The target is V-type ATP synthase subunit F from Anaerolineae: MNKMIVITKSDQVDGFRLAGVDAIGVDDIETVEGLIKSWLKSREQVLLALDDGLFSMLDKDLVNKVYASDDLMLVTIPDRVMSGGENARRKQIYEMIRHATGVQIRFKGENNG

The starting binder is a nanobody (VHH): QVQLQESGGGLVQAGDSLRLSCAASGRTSNILVMGWFRQAPGKEREFVAASFYATYYADSVKGRFTISRNNAKNTVYLQMNSLKPEDTAVYYCVASKMFTEKLVREREFYPYWGQGTQVTVSS

Here is the predicted structure of the unmutated complex.
Amino acid sequence: MNKMIVITKSDQVDGFRLAGVDAIGVDDIETVEGLIKSWLKSREQVLLALDDGLFSMLDKDLVNKVYASDDLMLVTIPDRVMSGGENARRKQIYEMIRHATGVQIRFKGENNG
Amino acid sequence: QVQLQESGGGLVQAGDSLRLSCAASGRTSNILVMGWFRQAPGKEREFVAASFYATYYADSVKGRFTISRNNAKNTVYLQMNSLKPEDTAVYYCVASKMFTEKLVREREFYPYWGQGTQVTVSS
Repeated sequence: MNKMIVITKSDQVDGFRLAGVDAIGVDDIETVEGLIKSWLKSREQVLLALDDGLFSMLDKDLVNKVYASDDLMLVTIPDRVMSGGENARRKQIYEMIRHATGVQIRFKGENNG
Repeated sequence: QVQLQESGGGLVQAGDSLRLSCAASGRTSNILVMGWFRQAPGKEREFVAASFYATYYADSVKGRFTISRNNAKNTVYLQMNSLKPEDTAVYYCVASKMFTEKLVREREFYPYWGQGTQVTVSS
């Protein structure tokens, strides 16, 4: 079973955490790269959902190491939101997670988005 | 350490249909995207279709080809209808443990490739 983590900007992270998703708020690329290097070294089985803008900034050699890893899966999600689009972004992330893991992420209570 | 094996290629006439299959084996739990590329004689490999939570198609095959998956069997299919002589190519199954929508059509995005199956469409 894969551990699933979202990496997104610090001002967006609380929405994922309220949804019960492990999320890390990051505003600089060096922190993202440090986390990825740590997961590669530990060989944890991780599904990483990474903000697309942050993915674009990753060191190319590190991306190649992710390609070579048997343990790390990576999906990118749009970092841009249309007007009112944060819910659409979260829905896309949840659909990718459902397809990747077979686990549907839902909350108890009707007011969770 | 993923192995991809295509099947279902062959010789058909223009207008016919053909269904390709590709089974993945090995460490398949990490596969997110499966898809198809093709290479016509004397041309570069080109994107045909890919499947993850959504499906993606090259413009030249939209409406004629349909990609589908059986995730329990780690198998991807390509239903090819209304075949044309220009569809003649070696068809390669591809897979990736990554997904980014902007790169899903690029051949460099896919570390895993099958050996290919020949499709020949005669007029």

The site combines a target strand, Leu72 to Thr76, with neighbouring helices and loops. The binder's CDR3 pairs with this strand through backbone hydrogen bonds and also reaches target Tyr67 and Asp52. CDR2 rests on the helix bearing target Met96 and His99, while CDR1 meets target Asp70 and Met73. Numbering is sequential along each chain and follows no antibody scheme. All structures are computed, and the effect of each change is inferred from those predictions rather than measured.

## Trial 1: Asn30Trp and Met98Trp

Under Asn30Trp and Met98Trp, predicted binding is worse than for the starting design, which remains the running best. In CDR1, Asn30 hydrogen-bonds to the backbone of target Asp70 and touches Met73, while CDR3 Met98 lies against target Val66, Tyr67 and Leu74. The variant cannot be placed reliably. Crowding by a bulky indole is plausible, but neither change is tested alone.

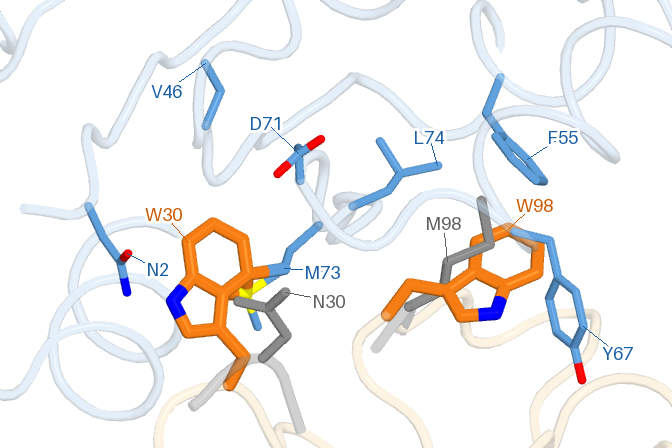
Asn30Trp and Met98Trp, with old side chains in gray, new ones in orange and target residues, including Tyr67, Met73 and Leu74, in blue. Each close-up shows one of several predicted models, with close polar atoms joined by dashes; the text counts only contacts that most of the models share.

## Trial 2: Met98Ile

Adding Met98Ile to the binder is expected to leave binding about the same. Isoleucine keeps methionine's contacts with target Val66, Tyr67 and Leu74, suggesting that this hydrophobic patch accepts either a flexible or a branched side chain of moderate size. Binder Lys102 gains contact with target Met82. The change is not kept.

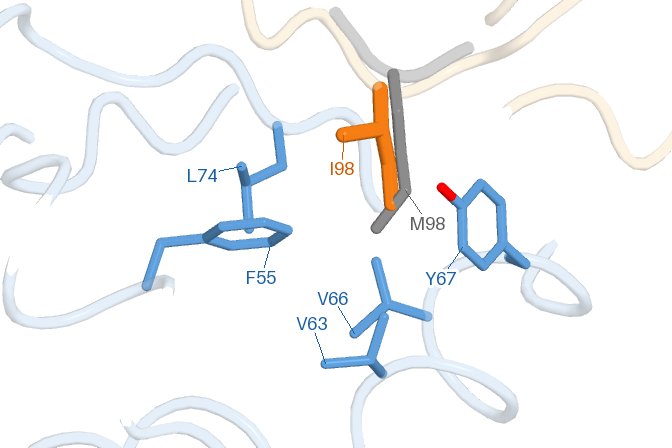
Met98Ile among target Phe55, Val66, Tyr67 and Leu74.

## Trial 3: Met98Ile, Thr100Ser and Phe109Leu

With Met98Ile, Thr100Ser and Phe109Leu, modelled binding is probably tighter than that of the running best, and these CDR3 changes are carried forward. Ile98 now reaches target Phe55 as well. Ser100 still touches target Thr76 but loses threonine's hydrogen bond to it. Where Phe109 only grazes target Tyr67, Leu109 hydrogen-bonds to it through the backbone. Since Met98Ile alone is neutral, the gain seems to require at least one of the other changes.

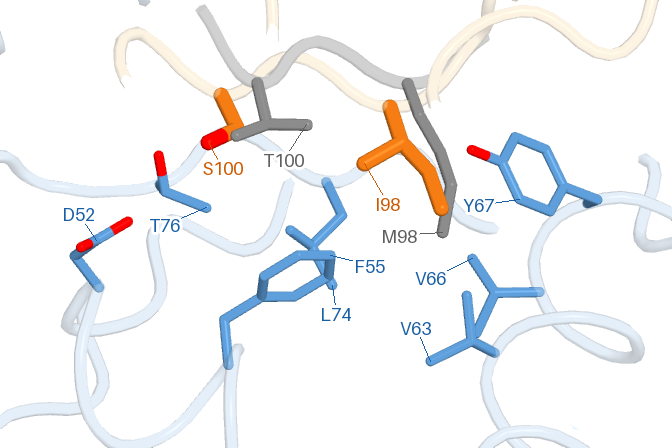
Met98Ile and Thr100Ser with target Phe55, Tyr67, Leu74 and Thr76.

## Trial 4: Ile98Gln and Ser100Tyr

Under Ile98Gln and Ser100Tyr, predicted binding is far worse, and both are discarded. Gln98 hydrogen-bonds to the target backbone at Val66, Leu72 and Leu74 but stops packing against Phe55 and Leu74, which binder Tyr100 now contacts. Binder Lys97 loses its backbone pairing with target Leu74, though it gains a salt bridge to Asp70. A polar amide in the hydrophobic patch, a large ring beside it, or both may disturb the fit of CDR3.

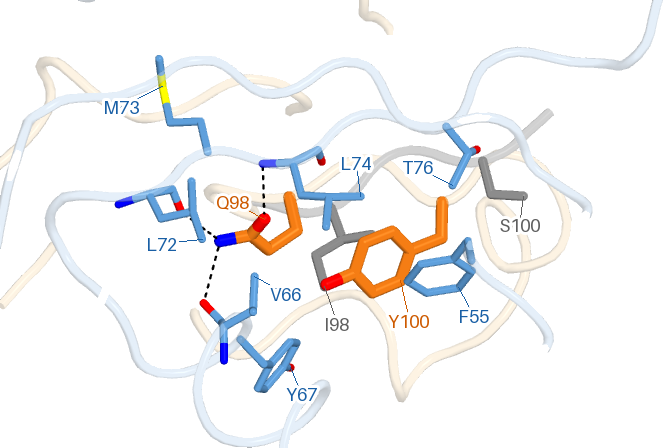
Ile98Gln and Ser100Tyr with target Phe55, Val66, Leu72, Leu74 and Thr76.

## Trial 5: Asn30Tyr and Phe99Leu

Adding Asn30Tyr and Phe99Leu is expected to make binding much weaker, and neither is kept. In the running best, CDR3 Phe99 pairs its backbone with target Leu74 and Thr76 and packs against Met96, while binder Asn30 meets target Asp70 and Met73. No dependable complex emerges for the variant. Leucine can make the same backbone bonds, so any harm at position 99 would presumably involve side-chain shape.

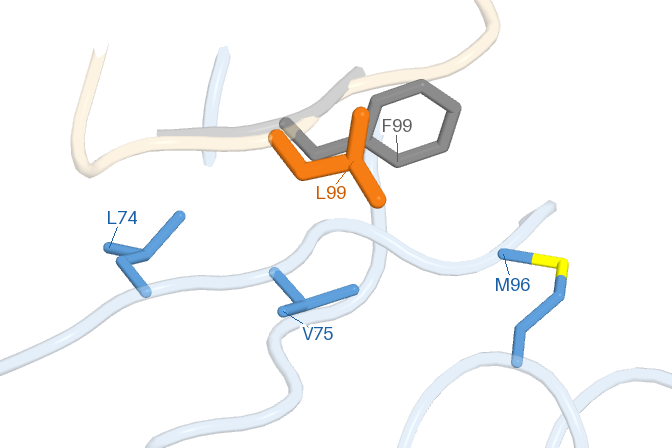
Phe99Leu beside target Leu74, Val75 and Met96.

## Trial 6: Phe99Ile and Ser100His

With Phe99Ile and Ser100His, modelled binding is probably far looser, and the running best stands. Both original residues lie along the target strand, Phe99 pairing with it and Ser100 touching Thr76. The variant's position is too uncertain to assign contacts. Losing the phenyl ring or crowding the strand with an imidazole could each contribute.

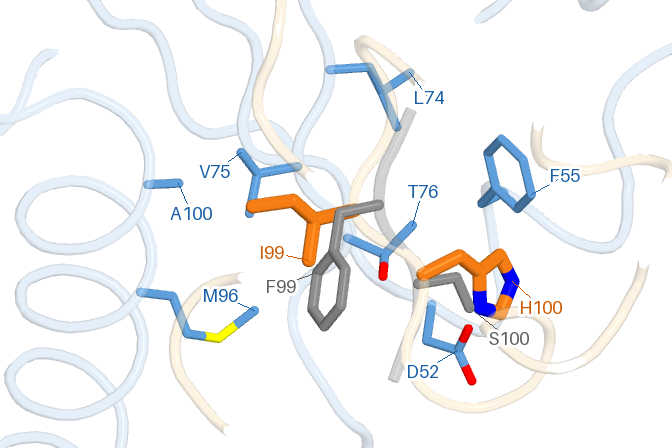
Phe99Ile and Ser100His with target Leu74, Thr76 and Met96.

## Trial 7: Tyr53Phe and Ser96Asn

Under Tyr53Phe and Ser96Asn, predicted binding is far worse, and the pair is dropped. CDR2 Tyr53 hydrogen-bonds to target Gln92 and lies across Glu95, Met96 and His99, whereas CDR3 Ser96 only brushes target Tyr67. Phenylalanine lacks the hydrogen-bonding hydroxyl, and asparagine needs more room than serine. Without a reliable structure or separate changes, the cause remains open.

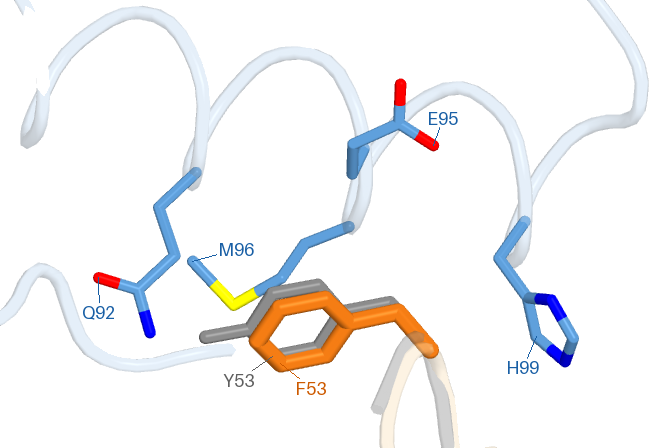
Tyr53Phe against target Gln92, Glu95, Met96 and His99.

## Trial 8: Lys102Arg

Adding Lys102Arg is expected to make binding tighter, and it joins the running best. CDR3 Lys102 forms a salt bridge with target Asp52 and packs against Asp52 and Met82. Arginine retains only the salt bridge. Its guanidinium group may meet the carboxylate with better geometry, although the contacts alone do not explain the gain.

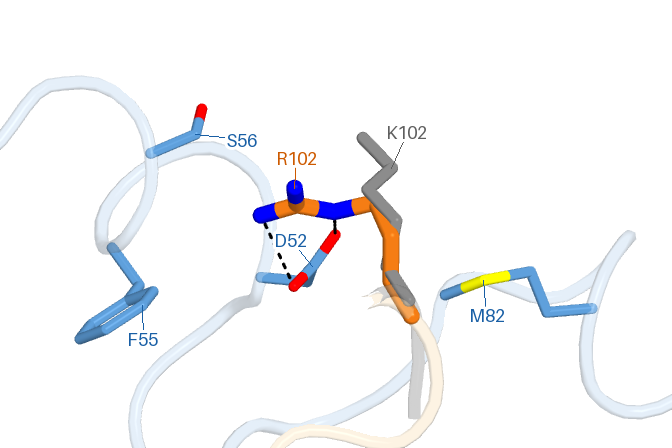
Lys102Arg near target Asp52, Ser56 and Met82.

## Trial 9: Phe52His

With Phe52His, modelled binding is probably far looser than that of the running best, so phenylalanine stays. CDR2 Phe52 nestles against target Val75, Met96, His99 and Ala100. Histidine gives up this packing, instead hydrogen-bonding to the backbone of target Ala100 and touching Thr101. Neighbouring binder Tyr53 trades target Gln92 and Glu95 for a hydrogen bond to target Arg98. The new polar contacts apparently cannot replace a nonpolar ring on this largely hydrophobic surface.

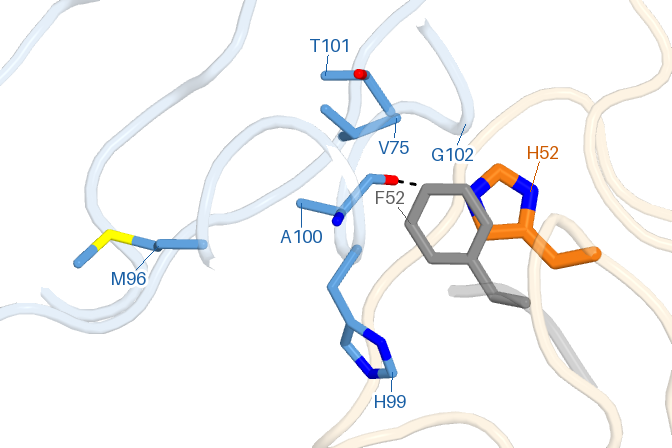
Phe52His with target Val75, Met96, His99, Ala100 and Thr101.

## Trial 10: Phe52Gln, Glu108Ser and Leu109Arg

Under Phe52Gln, Glu108Ser and Leu109Arg, predicted binding is far worse, and none is retained. Gln52 replaces the ring's packing with just a backbone hydrogen bond to target His99. Binder positions 108 and 109 both lose their backbone bonds to target Tyr67, with Ser108 making no lasting contact and Arg109 skimming target Val63 and Tyr67. Losses in either loop may outweigh a new salt bridge between binder Glu101 and target Arg80.

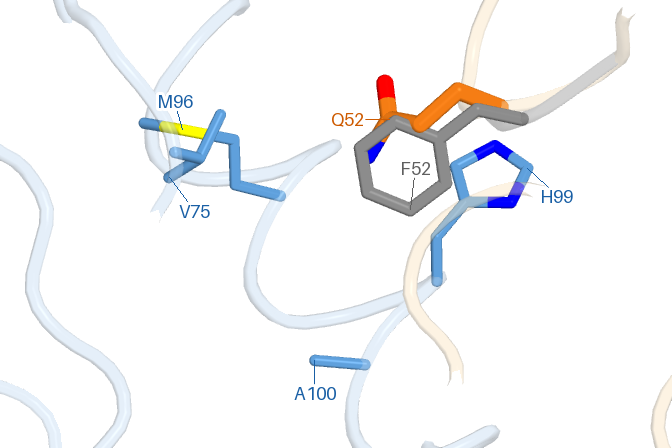
Phe52Gln with target Val75, Met96, His99 and Ala100.

## Trial 11: Tyr53Leu

Adding Tyr53Leu is expected to make binding weaker, so tyrosine remains. Leucine still touches target Met96 and His99 but loses Glu95 and Gln92, including the hydrogen bond to the latter. Binder Phe99 also loses contact with target Met96. Hydrophobicity alone seems insufficient here, as spanning this helix probably takes tyrosine's length and polar tip.

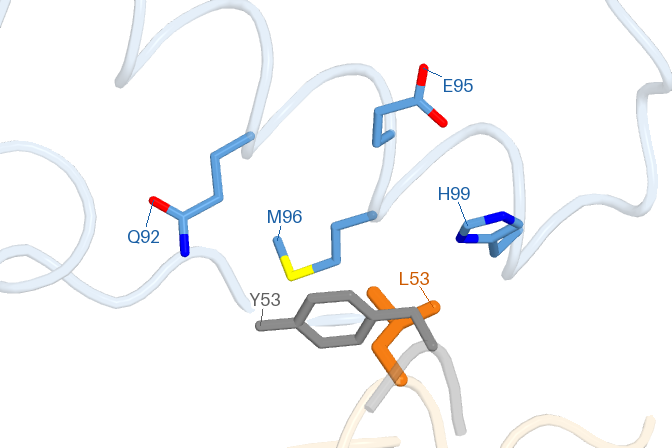
Tyr53Leu against target Gln92, Glu95, Met96 and His99.

## Trial 12: Ser29Lys and Pro111Asn

With Ser29Lys and Pro111Asn, modelled binding is probably tighter than that of the running best, and both are adopted. Before and after, CDR1 position 29 only grazes target Met73, and CDR3 position 111 rests on target Tyr67. Elsewhere, binder Lys97 gains hydrogen bonds to target Ser69 and the Val66 backbone, while binder Asn30 loses target Met73. Replacing the rigid proline may let CDR3 settle differently, but the two changes are not separated.

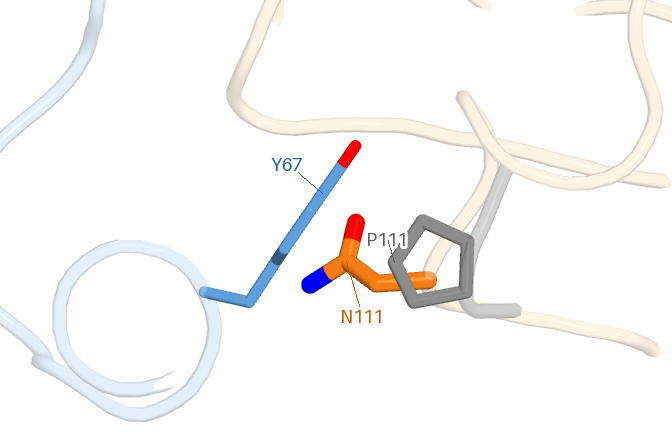
Pro111Asn beside target Tyr67.

## Trial 13: Asn30Tyr, Ile98Met and Glu108Ile

Under Asn30Tyr, Ile98Met and Glu108Ile, predicted binding is far worse, and the running best is unchanged. Tyr30 exchanges the hydrogen bond to the target Asp70 backbone for one to Gln45 and touches Met73. Ile108 preserves the backbone bond to target Tyr67. Met98 lacks isoleucine's contacts with target Phe55 and Leu74, and binder Lys97 loses packing against target Tyr67 and a bond to Ser69. A poorer CDR3 fit is plausible, though methionine and isoleucine are comparable in trial 2 and no single change can be blamed.

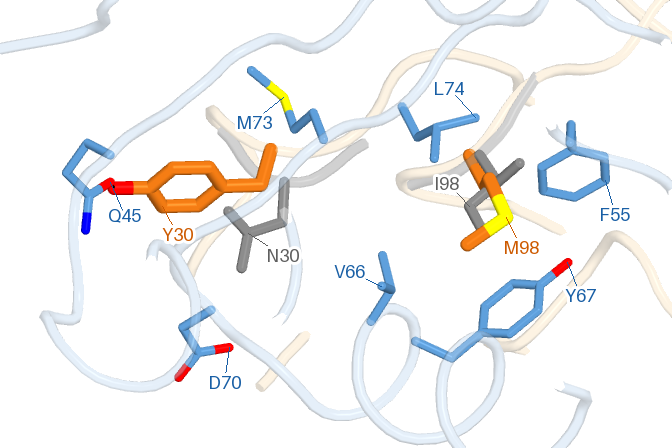
Ile98Met and Asn30Tyr with target Gln45, Phe55, Asp70, Met73 and Leu74.

## Trial 14: Tyr112Phe

Adding Tyr112Phe is expected to make little difference to binding, and it is not kept. Neither ring at this CDR3 position stays in contact with the target, which probably explains why the hydroxyl is dispensable.

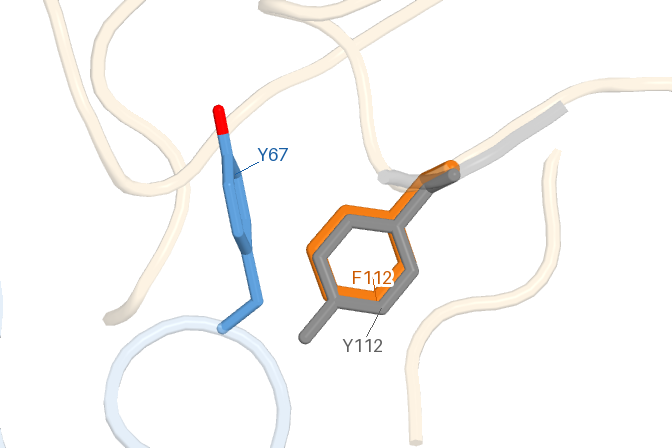
Tyr112Phe with target Tyr67.

## Trial 15: Phe99Tyr and Arg102Glu

With Phe99Tyr and Arg102Glu, modelled binding is probably far looser than that of the running best, and both are discarded. Tyr99 preserves the strand pairing and the contact with target Met96, and adds Val75. Glu102, however, replaces the salt bridge with a negative charge close to target Asp52. Repulsion is the likeliest explanation, but a cost from the added hydroxyl cannot be excluded, and binder Tyr53 also loses target Glu95.

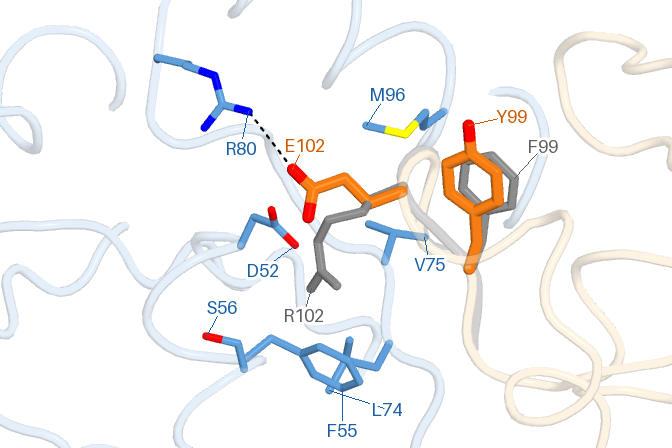
Phe99Tyr and Arg102Glu with target Asp52, Leu74, Val75 and Met96.

## Trial 16: Arg27Leu and Lys97Asn

Under Arg27Leu and Lys97Asn, predicted binding is better, and both are carried forward. CDR1 Leu27 still touches target Asp70, without arginine's salt bridge. CDR3 Asn97 keeps the pairing with target Leu74, the bond to the Val66 backbone and the packing against Tyr67, but exchanges hydrogen bonds to Tyr67 and Ser69 for one to the Leu72 backbone. Binder Arg102 gains a bond to target Ser56, binder Asn30 regains target Met73, and binder Phe52 loses target Ala100. A short amide may suit the exposed backbone here, although either change could supply the gain.

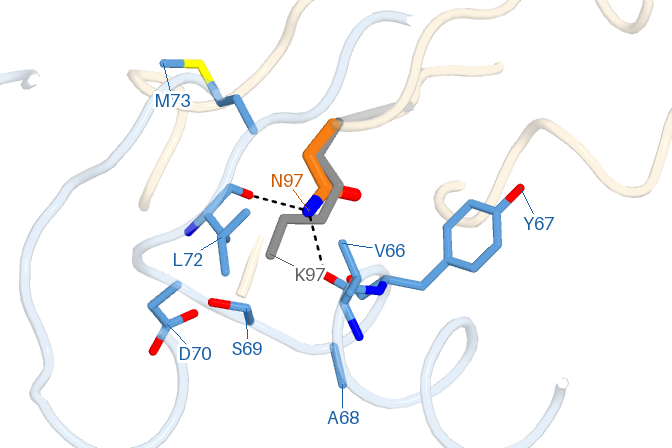
Lys97Asn among target Val66, Tyr67, Ser69 and Leu72.

## Trial 17: Phe52Leu, Asn97Ile and Phe99Tyr

Adding Phe52Leu, Asn97Ile and Phe99Tyr is expected to make binding much weaker, and none is kept. The variant has no trustworthy placement. Leu52 removes the ring facing target Val75, Met96 and His99, the Ile97 side chain cannot hydrogen-bond to target Val66 or Leu72, and Tyr99 adds polarity to a ring that meets target Met96. Any of these could contribute.

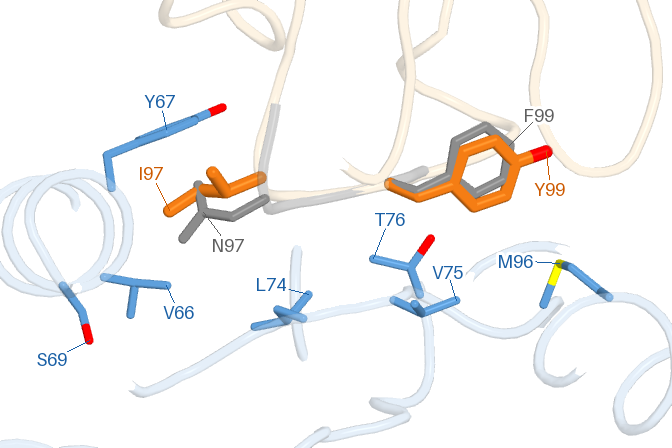
Phe99Tyr and Asn97Ile with target Val66, Tyr67, Leu74 and Met96.

## Trial 18: Asn30Phe

With Asn30Phe, modelled binding is probably indistinguishable from that of the running best, so asparagine stays. Asn30 now contacts only target Met73, and phenylalanine adds target Gln45, Asp70 and Asp71. These additional partners are polar, so covering them with a nonpolar ring may bring little net benefit.

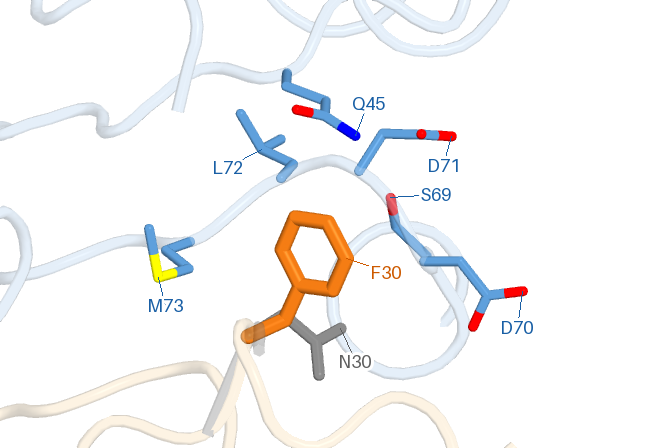
Asn30Phe with target Gln45, Asp70, Asp71 and Met73.

## Trial 19: Asn30Leu

Under Asn30Leu, predicted binding is essentially unaffected, and the change is not adopted. Leucine gives up asparagine's contact with target Met73 and lies against Asp70 and Asp71. This acidic stretch seems to tolerate a hydrophobic neighbour without rewarding it.

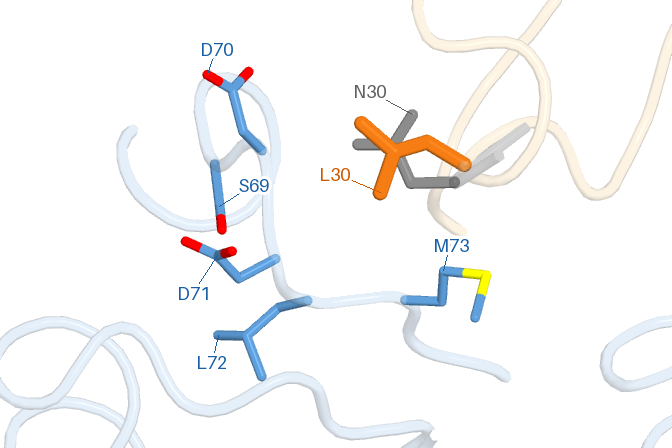
Asn30Leu with target Asp70, Asp71 and Met73.

## The resulting design

The overall best is the design from trial 16, which is predicted to bind far better than the starting nanobody and has a confidently modelled interface. It carries Arg27Leu, Ser29Lys, Lys97Asn, Met98Ile, Thr100Ser, Lys102Arg, Phe109Leu and Pro111Asn.

Its sequence is: QVQLQESGGGLVQAGDSLRLSCAASGLTKNILVMGWFRQAPGKEREFVAASFYATYYADSVKGRFTISRNNAKNTVYLQMNSLKPEDTAVYYCVASNIFSERLVRERELYNYWGQGTQVTVSS

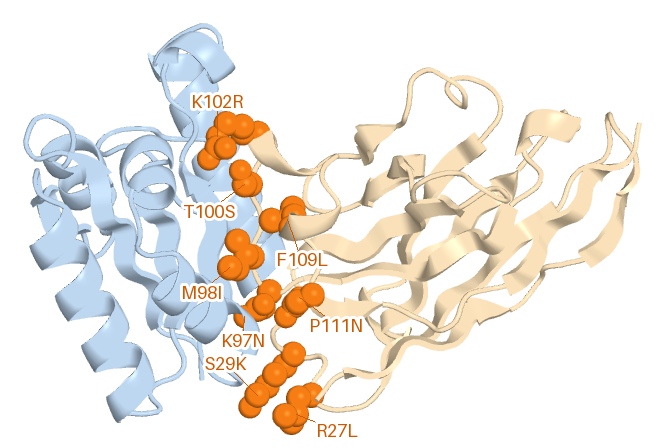
The whole final complex, with the target in pale blue, the binder in pale orange and side chains that differ from the start as orange spheres.

The predictions favor a CDR3 whose backbone pairs with target Leu74 and Thr76. Along it, the preferred combination is a short hydrogen-bonding amide at 97, a medium-sized hydrophobic residue at 98, phenylalanine at 99 and a small residue at 100, although this evidence comes mostly from combined changes. Binder positions 108, 109 and 111 add hydrogen bonds to target Tyr67. Single changes give firmer support for arginine at 102 opposite target Asp52, a nonpolar ring at 52 against target Val75 and Met96, and tyrosine at 53 reaching target Gln92.

The predictions disfavor polar replacements at binder position 52 and a shorter aliphatic residue at 53. Less certainly, they argue against a negative charge at 102, very bulky or polar residues at 98, rings at 100 and replacing Phe99. The periphery is more permissive: position 27 can do without its salt bridge in the presence of Asn97, and phenylalanine or leucine at 30, like phenylalanine at 112, brings neither a clear predicted gain nor a loss.